# Reading a minibinder's interface with a peptidase M14 domain

The binder covers a broad surface of a peptidase M14 domain-containing protein from Rhabditida: the first helix, the strand after it and several nearby loops. This 80-residue minibinder lays a strand alongside the target's and a helix against its helix. All structures and binding effects here are computed predictions, not measurements.

Target: MFVQALREQGINEVKVIKKDIGNEIRRERKEMQRSKTRSRRALHNAMNFDDKNYHSYQDMVDFMVKLAEQKPDLVQLLNITNSFEGRRIYGVRIRKQAPIKPSILVDAGVHAREWIAPAVALHMIKKLVTSYGHDPKITRMINKFDWYIIPQVNPDGYEYSRTKDRLWRKTRSLNSTVNKWCTGTDANRNWGYRWGEVGANRSPCSNIYAGSRPYSEPEVAGLKDFITWNIPNLQIYVSLHSYGQLFLSPWGYTMQKPSNYWDQRNAARAAVIAMKNATGVNYNFGSISEIMYPASGTSIDYMQHRGVPYIYGVELRPLDSINGYAFSLPPRYIEPTGDEMLAGLLAIAEYAVVQKRL

Starting binder: MEEIDDEGVKWQLFEAKKDGLVFPIVLYSNGKLVILKAYKSDSSSSSSSSSSDKVKAFKKLQKLIFKANKKFRKELKKKK

Modelled complex:
């Protein structure tokens, strides 16, 4: 019936990949219920946090709070902003105190359905903290950089994707003066630089809705303000997404190359090589507009405009939807995806130290 | 707390291909449609088309998919 309707519109090549992906979604929910007991153990000791499974937003917060309490000389809890539904957005700063250090910022969870992204960010937090003083490379890079990691910048959308609609992408904001039945804004089309110019939609019901105005989303406005006033000397910005196994640099809004395109590309190449060495998985790299499609109002273009030298939107595993996983990547992939991403980020940090004489 | 309605709601995953573009589509049994990340067919990846031409082609095909979905939703109402 639907396949025939597609053919009537001239779309003749249609393949059914999965007849019912609801089984995978139900399996995910069962796994999260079974992990609740493990999550409660992390309330007493952050080292018991199960960073190899998916978690509720509250479990993420409890982990970060407990980690900062247990490791106050290395980890500080960050209070970023409030979401539209009133959830406090937290992150961590991983630093050893020293005067004047460059900063690394990693955010994740911008798009609700991209569950691997916050999971990788949490894995990275735990790995950095447990390896400090043990792993020479991690120790050196924490001594060189202050690490800001914000695992879930869209907690409202994320919780909605856990409980109501697994494929939810946007925030959960509702502006009754604009419409009364379509909820949410694409948080990665809401940034002010070149807002609304290309690859965004002005319809509130669109999955790429840009919002009523630039920074209409408290999650986006609050994150921008936090970065501006609280993260000095930002050298490396990475926004974690899924899927596609891509390291994507500016620009998104234009096919033109930024003046530092080749420097950014060289750092990305070092990252991709390190990722392959770590897990054997291949990532491709290039600008957003070259590799994917033009898009404006992204955090990536904002950071380029602001003058951050190394900027990437990373599309994590899987490579494609052929295996039927897409956004429902099984938990067994969290650890290897996290390990490769950390290897890639450490390679960018090493590159930046040399290239920028940090 | 409101639960997700799963009374026989099925999410079917399709791939629809036209003009070198592949659209992964999730169709809910209630007629809801989600278009996932479109990509180019690998046999035609070396394109000299401008980004404006690619955006126009993408939007045109997306519109055809939504038109087909409107028809499908209408057929679902007839069966109820």
């Amino acid at each position: 019936m639907f396949v025939q309707a597609l053919r009537e519109q001239g779309i003749n090549e249609v393949k059914v990949i999965k007849k019912d992906i609801g089984n995978e979604i139900r399996r995910e929910r069962k796994e999260m219920q079974r992990s609740k007991t493990r999550s409660r153990r992390a309330l007493h000791n952050a080292m018991n946090f199960d960073d190899k499974n998916y978690h509720s937003y509250q479990d993420m917060v409890d982990f970060m709070v407990k980690l900062a309490e247990q490791k106050p000389d290395l980890v500080q809890l960050l209070n970023i902003t409030n979401s539209f539904e009133g959830r406090r957005i937290y992150g961590v700063r991983i630093r050893k105190q020293a005067p004047i250090k460059p900063s690394i910022l990693v955010d994740a969870g911008v798009h609700a359905r991209e569950w691997i992204a916050p999971a990788v960010a949490l894995h990275m937090i735990k790995k950095l903290v447990t390896s400090y003083g043990h792993d020479p490379k991690i120790t050196r890079m924490i001594n060189k950089f202050d690490w800001y990691i914000i695992p879930q910048v869209n907690p409202d959308g994320y919780e909605y994707s856990r409980t109501k609609d697994r494929l939810w992408r946007k925030t959960r904001s509702l502006n009754s003066t604009v419409n009364k039945w379509c909820t949410g804004t694409d948080a990665n089309r809401n940034w002010g630089y070149r807002w609304g110019e290309v690859g965004a939609n002005r319809s509130p019901c669109s999955n790429i809705y840009a919002g009523s105005r630039p920074y209409s989303e408290p999650e986006v406005a609050g994150l921008k303000d936090f970065i501006t006033w609280n993260i000095p000397n930002l050298q490396i910005y990475v926004s974690l997404h899924s899927y596609g196994q891509l390291f994507l640099s500016p620009w998104g809004y234009t096919m033109q190359k930024p003046s530092n395109y080749w420097d950014q590309r060289n750092a990305a190449r070092a990252a991709v090589i390190a990722m392959k060495n770590a897990t054997g998985v291949n990532y491709n790299f290039g600008s957003i507009s070259e590799i994917m499609y033009p898009a404006s109002g992204t955090s990536i273009d904002y950071m380029q405009h602001r003058g951050v030298p190394y900027i990437y939107g990373v599309e994590l595993r899987p490579l494609d939807s052929i295996n039927g996983y897409a956004f429902s990547l099984p938990p067994r992939y969290i650890e290897p995806t996290g390990d490769e991403m950390l290897a890639g980020l450490l390679a960018i940090a090493e590159y930046a130290v040399v290239q920028k004489r940090l | 707390m409101e639960e997700i309605d799963d009374e026989g709601v099925k999410w079917q995953l399709f791939e629809a291909k036209k003009d070198g573009l592949v659209f992964p589509i999730v169709l809910y049994s209630n007629g809801k449609l989600v278009i996932l990340k479109a990509y180019k067919s690998d046999s035609s990846s070396s394109s000299s088309s401008s980004s404006s031409d690619k955006v126009k082609a993408f939007k045109k095909l997306q519109k055809l998919i939504f038109k087909a979905n409107k028809k499908f939703r209408k057929e679902l109402k007839k069966k109820k």

Each variant modifies the best design so far and is compared with it. Swapped residues belong to the binder, and the residues they touch to the target.

## 1. K17Y, K18Y, K71Y

Q: Lys17 pairs backbones with target Glu13, Lys18 touches Gly10 and Ile11, and Lys71 forms a salt bridge with Glu8. Are three tyrosines favourable?

A: No, predicted binding is worse, and no reliable pose emerges. Three bulky rings may fit poorly here, though none can be blamed individually.

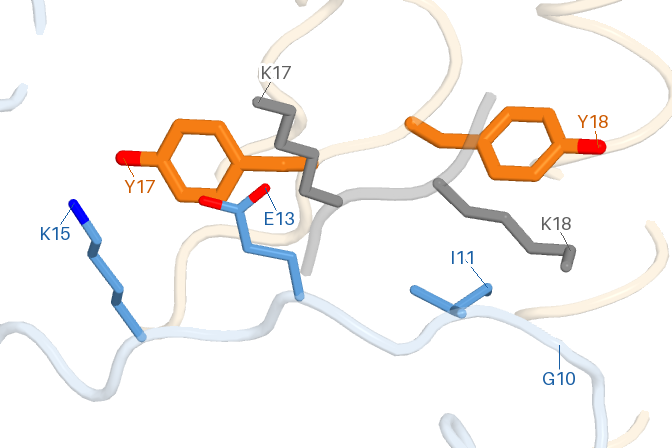
K17Y and K18Y near Gly10, Ile11 and Glu13, with old side chains gray, new ones orange and target residues blue. In every panel, a dashed line is a polar contact in that particular model; the text counts only contacts that most of the models share.

## 2. E15K, N69D

Q: Glu15 pairs backbones with target Lys15 and rests on Ile17; Asn69 grazes Phe2. Do these swaps make the binder stick better?

A: No, modelled binding is far worse, with no dependable placement. A lysine facing the target's lysine may be repelled.

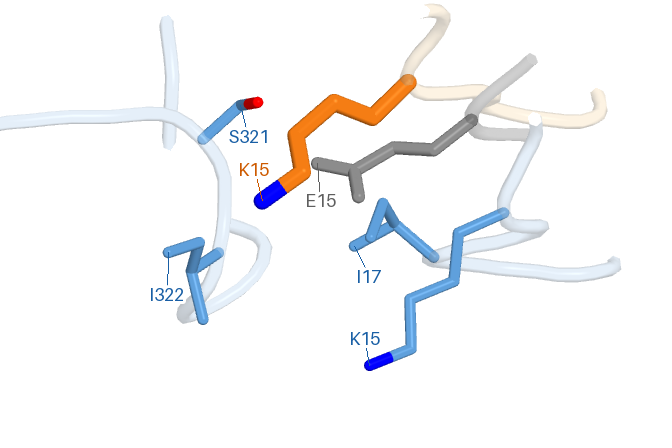
E15K beside target Lys15 and Ile17.

## 3. K32E, A68Q

Q: Lys32 forms a salt bridge with target Asp165, and Ala68 nestles against Ala5 and Leu6. Do these swaps help, hurt or neither?

A: They hurt prediction-wise, by a lot, leaving the pose uncertain. Glutamate probably repels Asp165, and glutamine may crowd the helices.

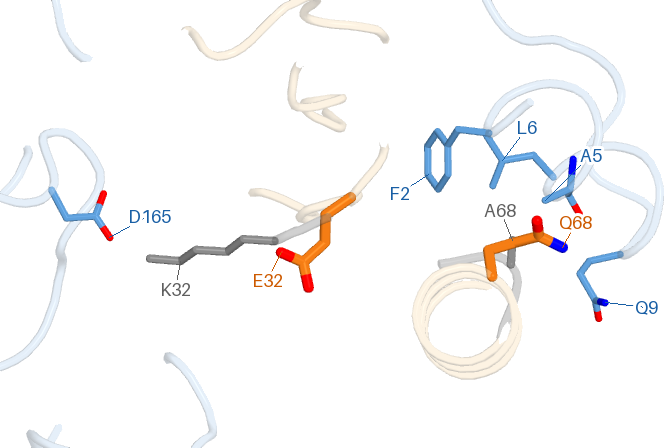
A68Q and K32E overlaid on the earlier pose, with target Ala5, Leu6 and Asp165.

## 4. V55M, F72H

Q: Val55 leans on target Pro294, and Phe72 on Met1 and Phe2. Is this change favourable?

A: Yes, predicted binding improves, and both swaps carry forward. Met55 reaches Tyr293, while His72 keeps Phe2. Methionine's longer, flexible chain may suit that hydrophobic loop, but the pair shares the credit.

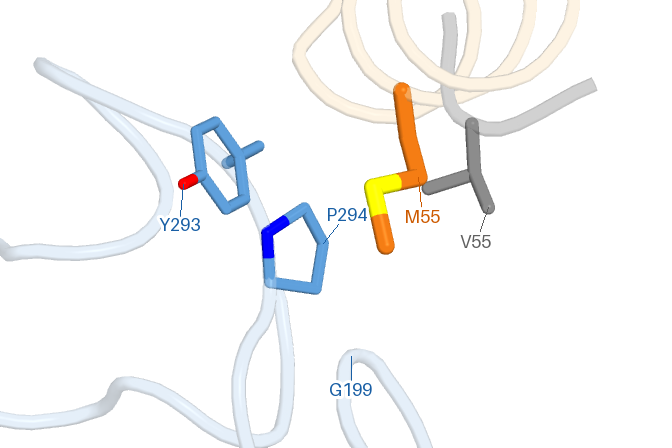
V55M beside target Tyr293 and Pro294.

## 5. L13P, A68N

Q: Leu13 pairs backbones with target Ile17 and Lys18; Ala68 touches Ala5 and Leu6. Does this variant stick better?

A: No, computed binding is far worse, and the pose is unresolved. Proline lacks a backbone NH and probably disrupts strand pairing; asparagine may also fit badly.

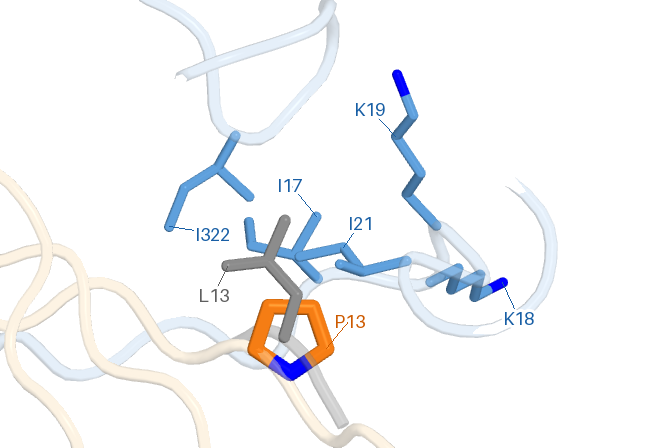
L13P beside target Ile17 and Lys18.

## 6. A16D, K54F, F58Y

Q: Ala16 brushes target Ile11 and Glu13, Lys54 brushes Glu290, and Phe58 rests on Tyr293. How do these swaps rate?

A: They greatly hurt predicted binding, yielding no trustworthy pose. Adding an acid near Glu13 and removing a base near Glu290 could both cost.

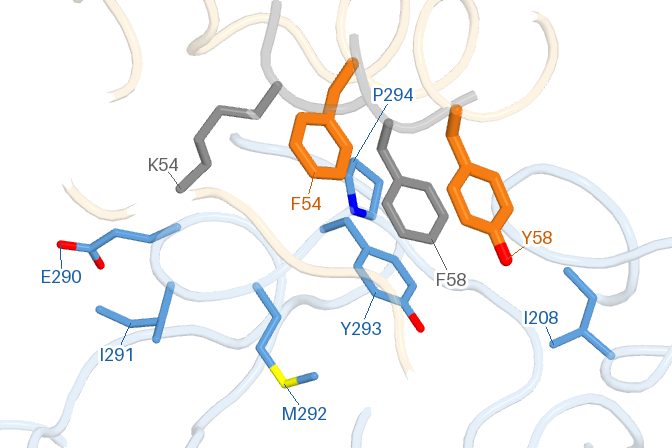
K54F and F58Y near target Glu290 and Tyr293.

## 7. Y39M, S51K

Q: Tyr39 skims target Ser321 and Ile322; Ser51 touches Met255. Are these swaps favourable?

A: They are predicted to be neutral and are not kept. Met39 meets Asp320, while Lys51 retains Met255 and hydrogen-bonds to Met292's backbone. Extra contacts need not bring a gain.

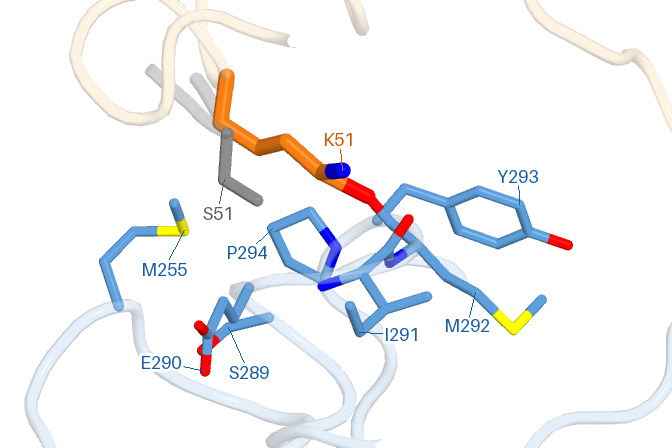
S51K near target Met255 and Met292.

## 8. I4V, W11L

Q: Ile4 touches target Asp165. Trp11 pairs backbones with Ile21 and also contacts Ile25, Arg166 and Leu167. Does this variant stick better?

A: Yes, modelled binding improves, making this the best design so far. Val4 makes only glancing contact; Leu11 keeps Ile21 and adds a backbone hydrogen bond to Asp20. Binder Asp5 gains a salt bridge with target Lys164, so the smaller side chains may let the intervening loop settle.

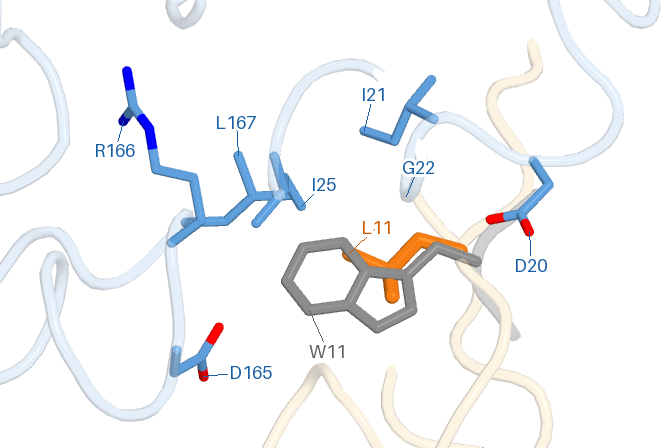
W11L near target Asp20, Ile21 and Ile25.

## 9. Y28K, F58V, A68Y

Q: Tyr28 hydrogen-bonds to target Asp165, Phe58 rests on Tyr293, and Ala68 meets Ala5 and Leu6. Helpful, harmful or neutral?

A: Very harmful, the prediction says. Lys28 forms a salt bridge with Asp165 and Val58 keeps Tyr293, but Tyr68 contacts Phe2 instead, and the binder's opening loop loses salt bridges. The large ring may displace the helix.

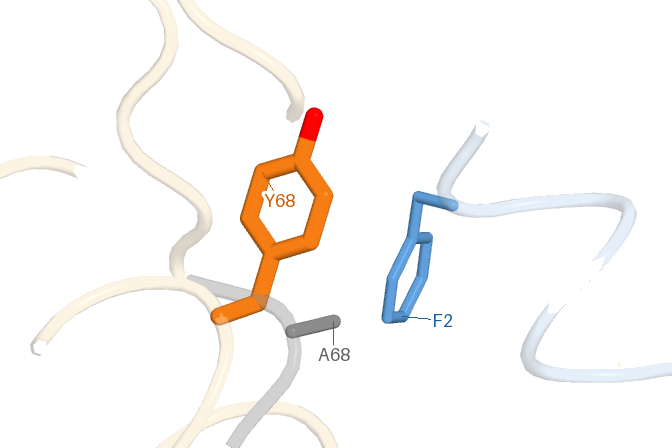
A68Y near target Phe2, with the old binder overlaid on the new pose.

## 10. E15Q, S47R

Q: Glu15 contacts target Lys15 and Ile17 and hydrogen-bonds to Ser321; Ser47 has no steady partner. Is this change favourable?

A: It is neutral in the model and is set aside. Gln15 loses Ser321 but preserves the strand pairing, suggesting the negative charge is dispensable. Arg47 finds no lasting contact.

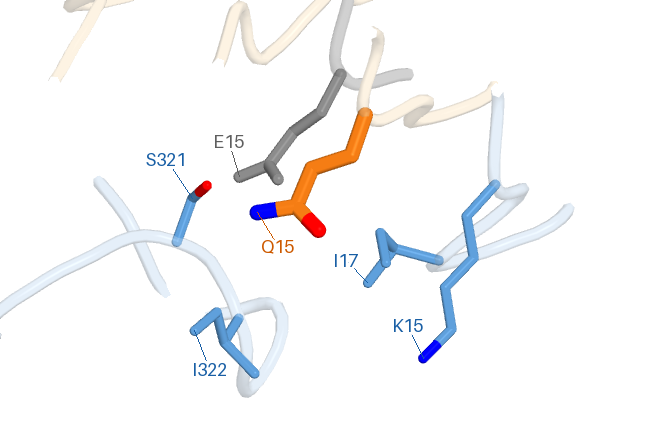
E15Q near target Lys15, Ile17 and Ser321.

## 11. M1I, L13Y

Q: Met1 grazes target Trp181 and Cys182; Leu13 pairs with Ile17 and Lys18. Do these swaps strengthen binding?

A: No, predicted binding stays roughly level, and neither is kept. Ile1 has no steady partner. Tyr13 preserves the pairing and hydrogen-bonds to Ser321, while binder Glu15 loses that bond, perhaps an even trade.

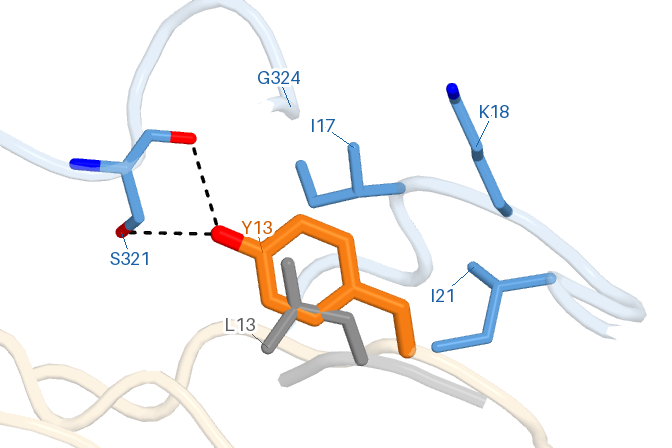
L13Y near target Ile17, Lys18 and Ser321.

## 12. K40Y, S43I, S47R

Q: Lys40 brushes target Glu290 and Met292; Ser43 and Ser47 have no steady contacts. How do these swaps rate?

A: They greatly help predicted binding, and all carry forward. Tyr40 makes no lasting contact, but Ile43 lies against Asn284 and Ile291. Arg47, despite nearby Arg265, forms a salt bridge with Glu290 and hydrogen bonds to Asn284 and Phe285's backbone. Since S47R brought no gain in variant 10, Ile43 may anchor this short helix so that arginine can engage.

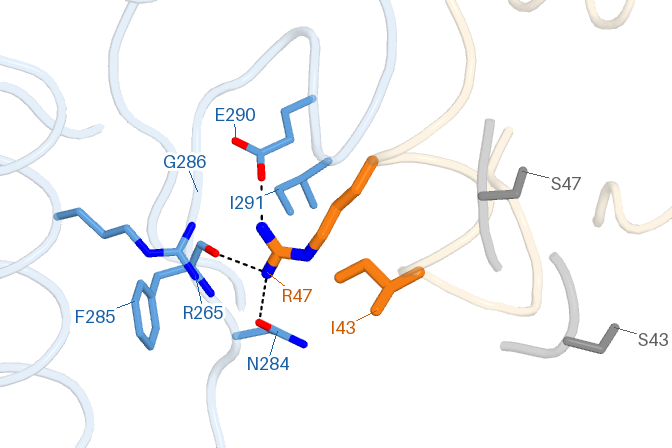
S47R and S43I near target Asn284, Glu290 and Ile291, with the old binder overlaid on the new pose.

## 13. S51F, L61A, K71I

Q: Ser51 touches target Pro294, Leu61 touches Ile11, and Lys71 forms a salt bridge with Glu8. Are these swaps favourable?

A: Their computed effect is neutral, and they are dropped. Phe51 spreads across Val198, Thr254, Met255 and Pro294, Ala61 nearly loses Ile11, and Ile71 trades the bridge for contact with Ala5. Gains and losses may cancel.

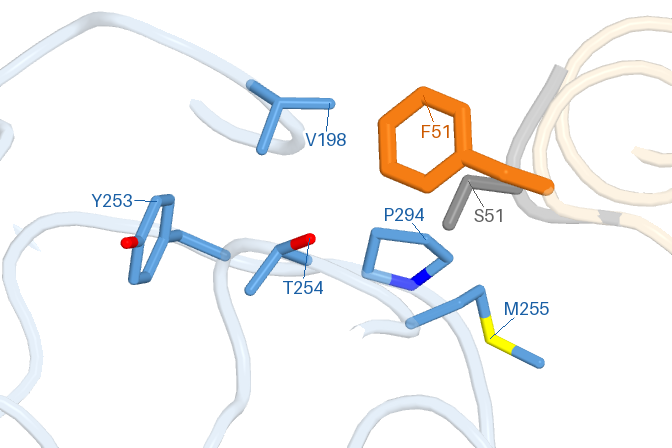
S51F among target Val198, Met255 and Pro294.

## 14. S46A, S51F, K54H

Q: Ser46 hydrogen-bonds to the target backbone at Glu290 and Ile291, and Lys54 at Ser289 and Glu290; Ser51 touches Pro294. Does this variant stick better?

A: No, predicted binding is far worse. Phe51 contacts Met255 and Pro294, but Ala46 and His54 lose those hydrogen bonds. Binder Ile43 and Arg47 also release target Asn284, suggesting the short helix loosens.

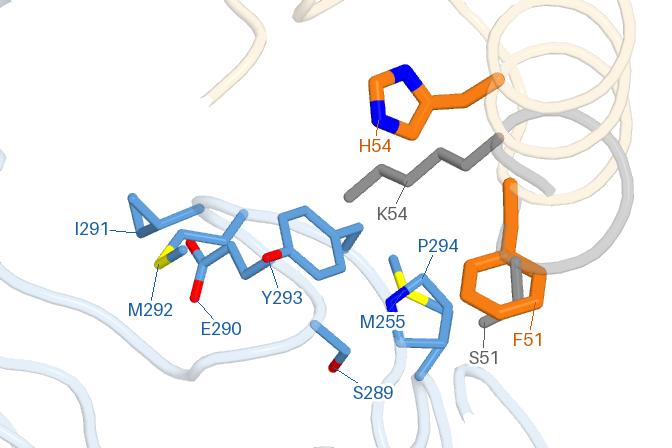
K54H and S51F near target Met255, Glu290 and Pro294.

## 15. I35L, A38G, S51F

Q: Ile35 skims target Arg113, Ala38 skims Tyr293, and Ser51 touches Pro294. Helpful, harmful or neutral?

A: Very harmful to modelled binding. Leu35 gains a backbone hydrogen bond to Arg113, Gly38 still skims Tyr293, and Phe51 adds Thr254, Met255 and Ser289. Binder Phe14 and Leu27 lose target Val3 and Phe2, respectively. Glycine may loosen the fold, but the local contacts do not explain the drop.

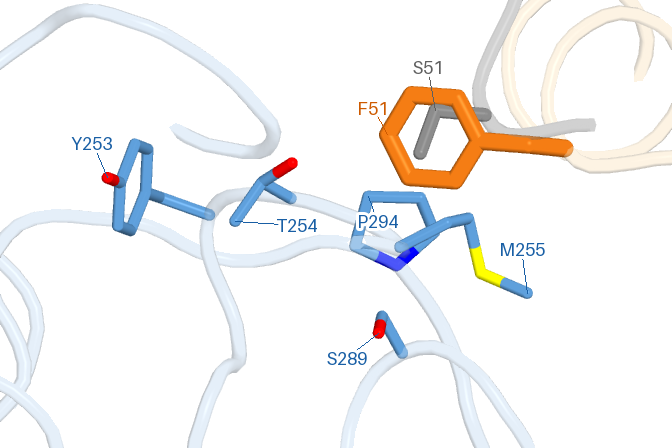
S51F near target Thr254, Met255 and Pro294.

## 16. S46A, K54H

Q: Ser46 and Lys54 hydrogen-bond to the target backbone across Ser289 to Ile291. Are these swaps favourable without S51F?

A: No, predicted binding is worse, though less so than in variant 14, implying Phe51 adds harm there. His54 bonds to the backbones of Ser289 and Met292, but Ala46 loses its hydrogen bonds, and binder Arg47 loses two. Serine's hydroxyl probably helps position the helix.

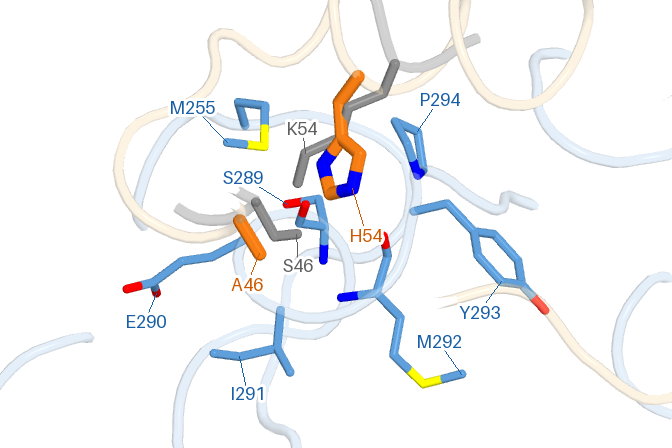
K54H and S46A near target Ser289, Glu290 and Ile291.

## What this target wants

Variant 12 is the overall best, predicted to bind far better than the start. It carries I4V, W11L, K40Y, S43I, S47R, V55M and F72H.

Final binder: MEEVDDEGVKLQLFEAKKDGLVFPIVLYSNGKLVILKAYYSDISSSRSSSSSDKMKAFKKLQKLIFKANKKHRKELKKKK

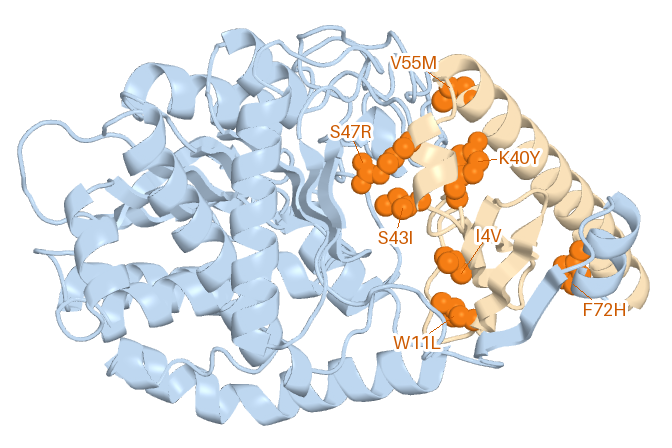
The final complex, with the target pale blue, the binder pale orange and changed side chains as orange spheres.

The predictions favor an unbroken binder strand from Leu11 to Lys17, paired with target Glu13 to Ile21. Hydrophobic Phe14, Leu27 and Leu33 cover target Phe2, while small Ala68 fits against Ala5 and Leu6. Binder Tyr28 and Lys32 offer a hydroxyl and a positive charge to target Asp165.

Around target Asn284 to Pro294, they favor hydrophobic binder residues at 43, 55 and 58, alongside the hydrogen-bond donors Ser46, Arg47 and Lys54.

Avoid proline in the pairing strand, like charges facing target Lys15 or Asp165, larger residues at binder position 68, and removing the donors at 46 and 54 together. Because every variant combines swaps, these single-position preferences remain inferences.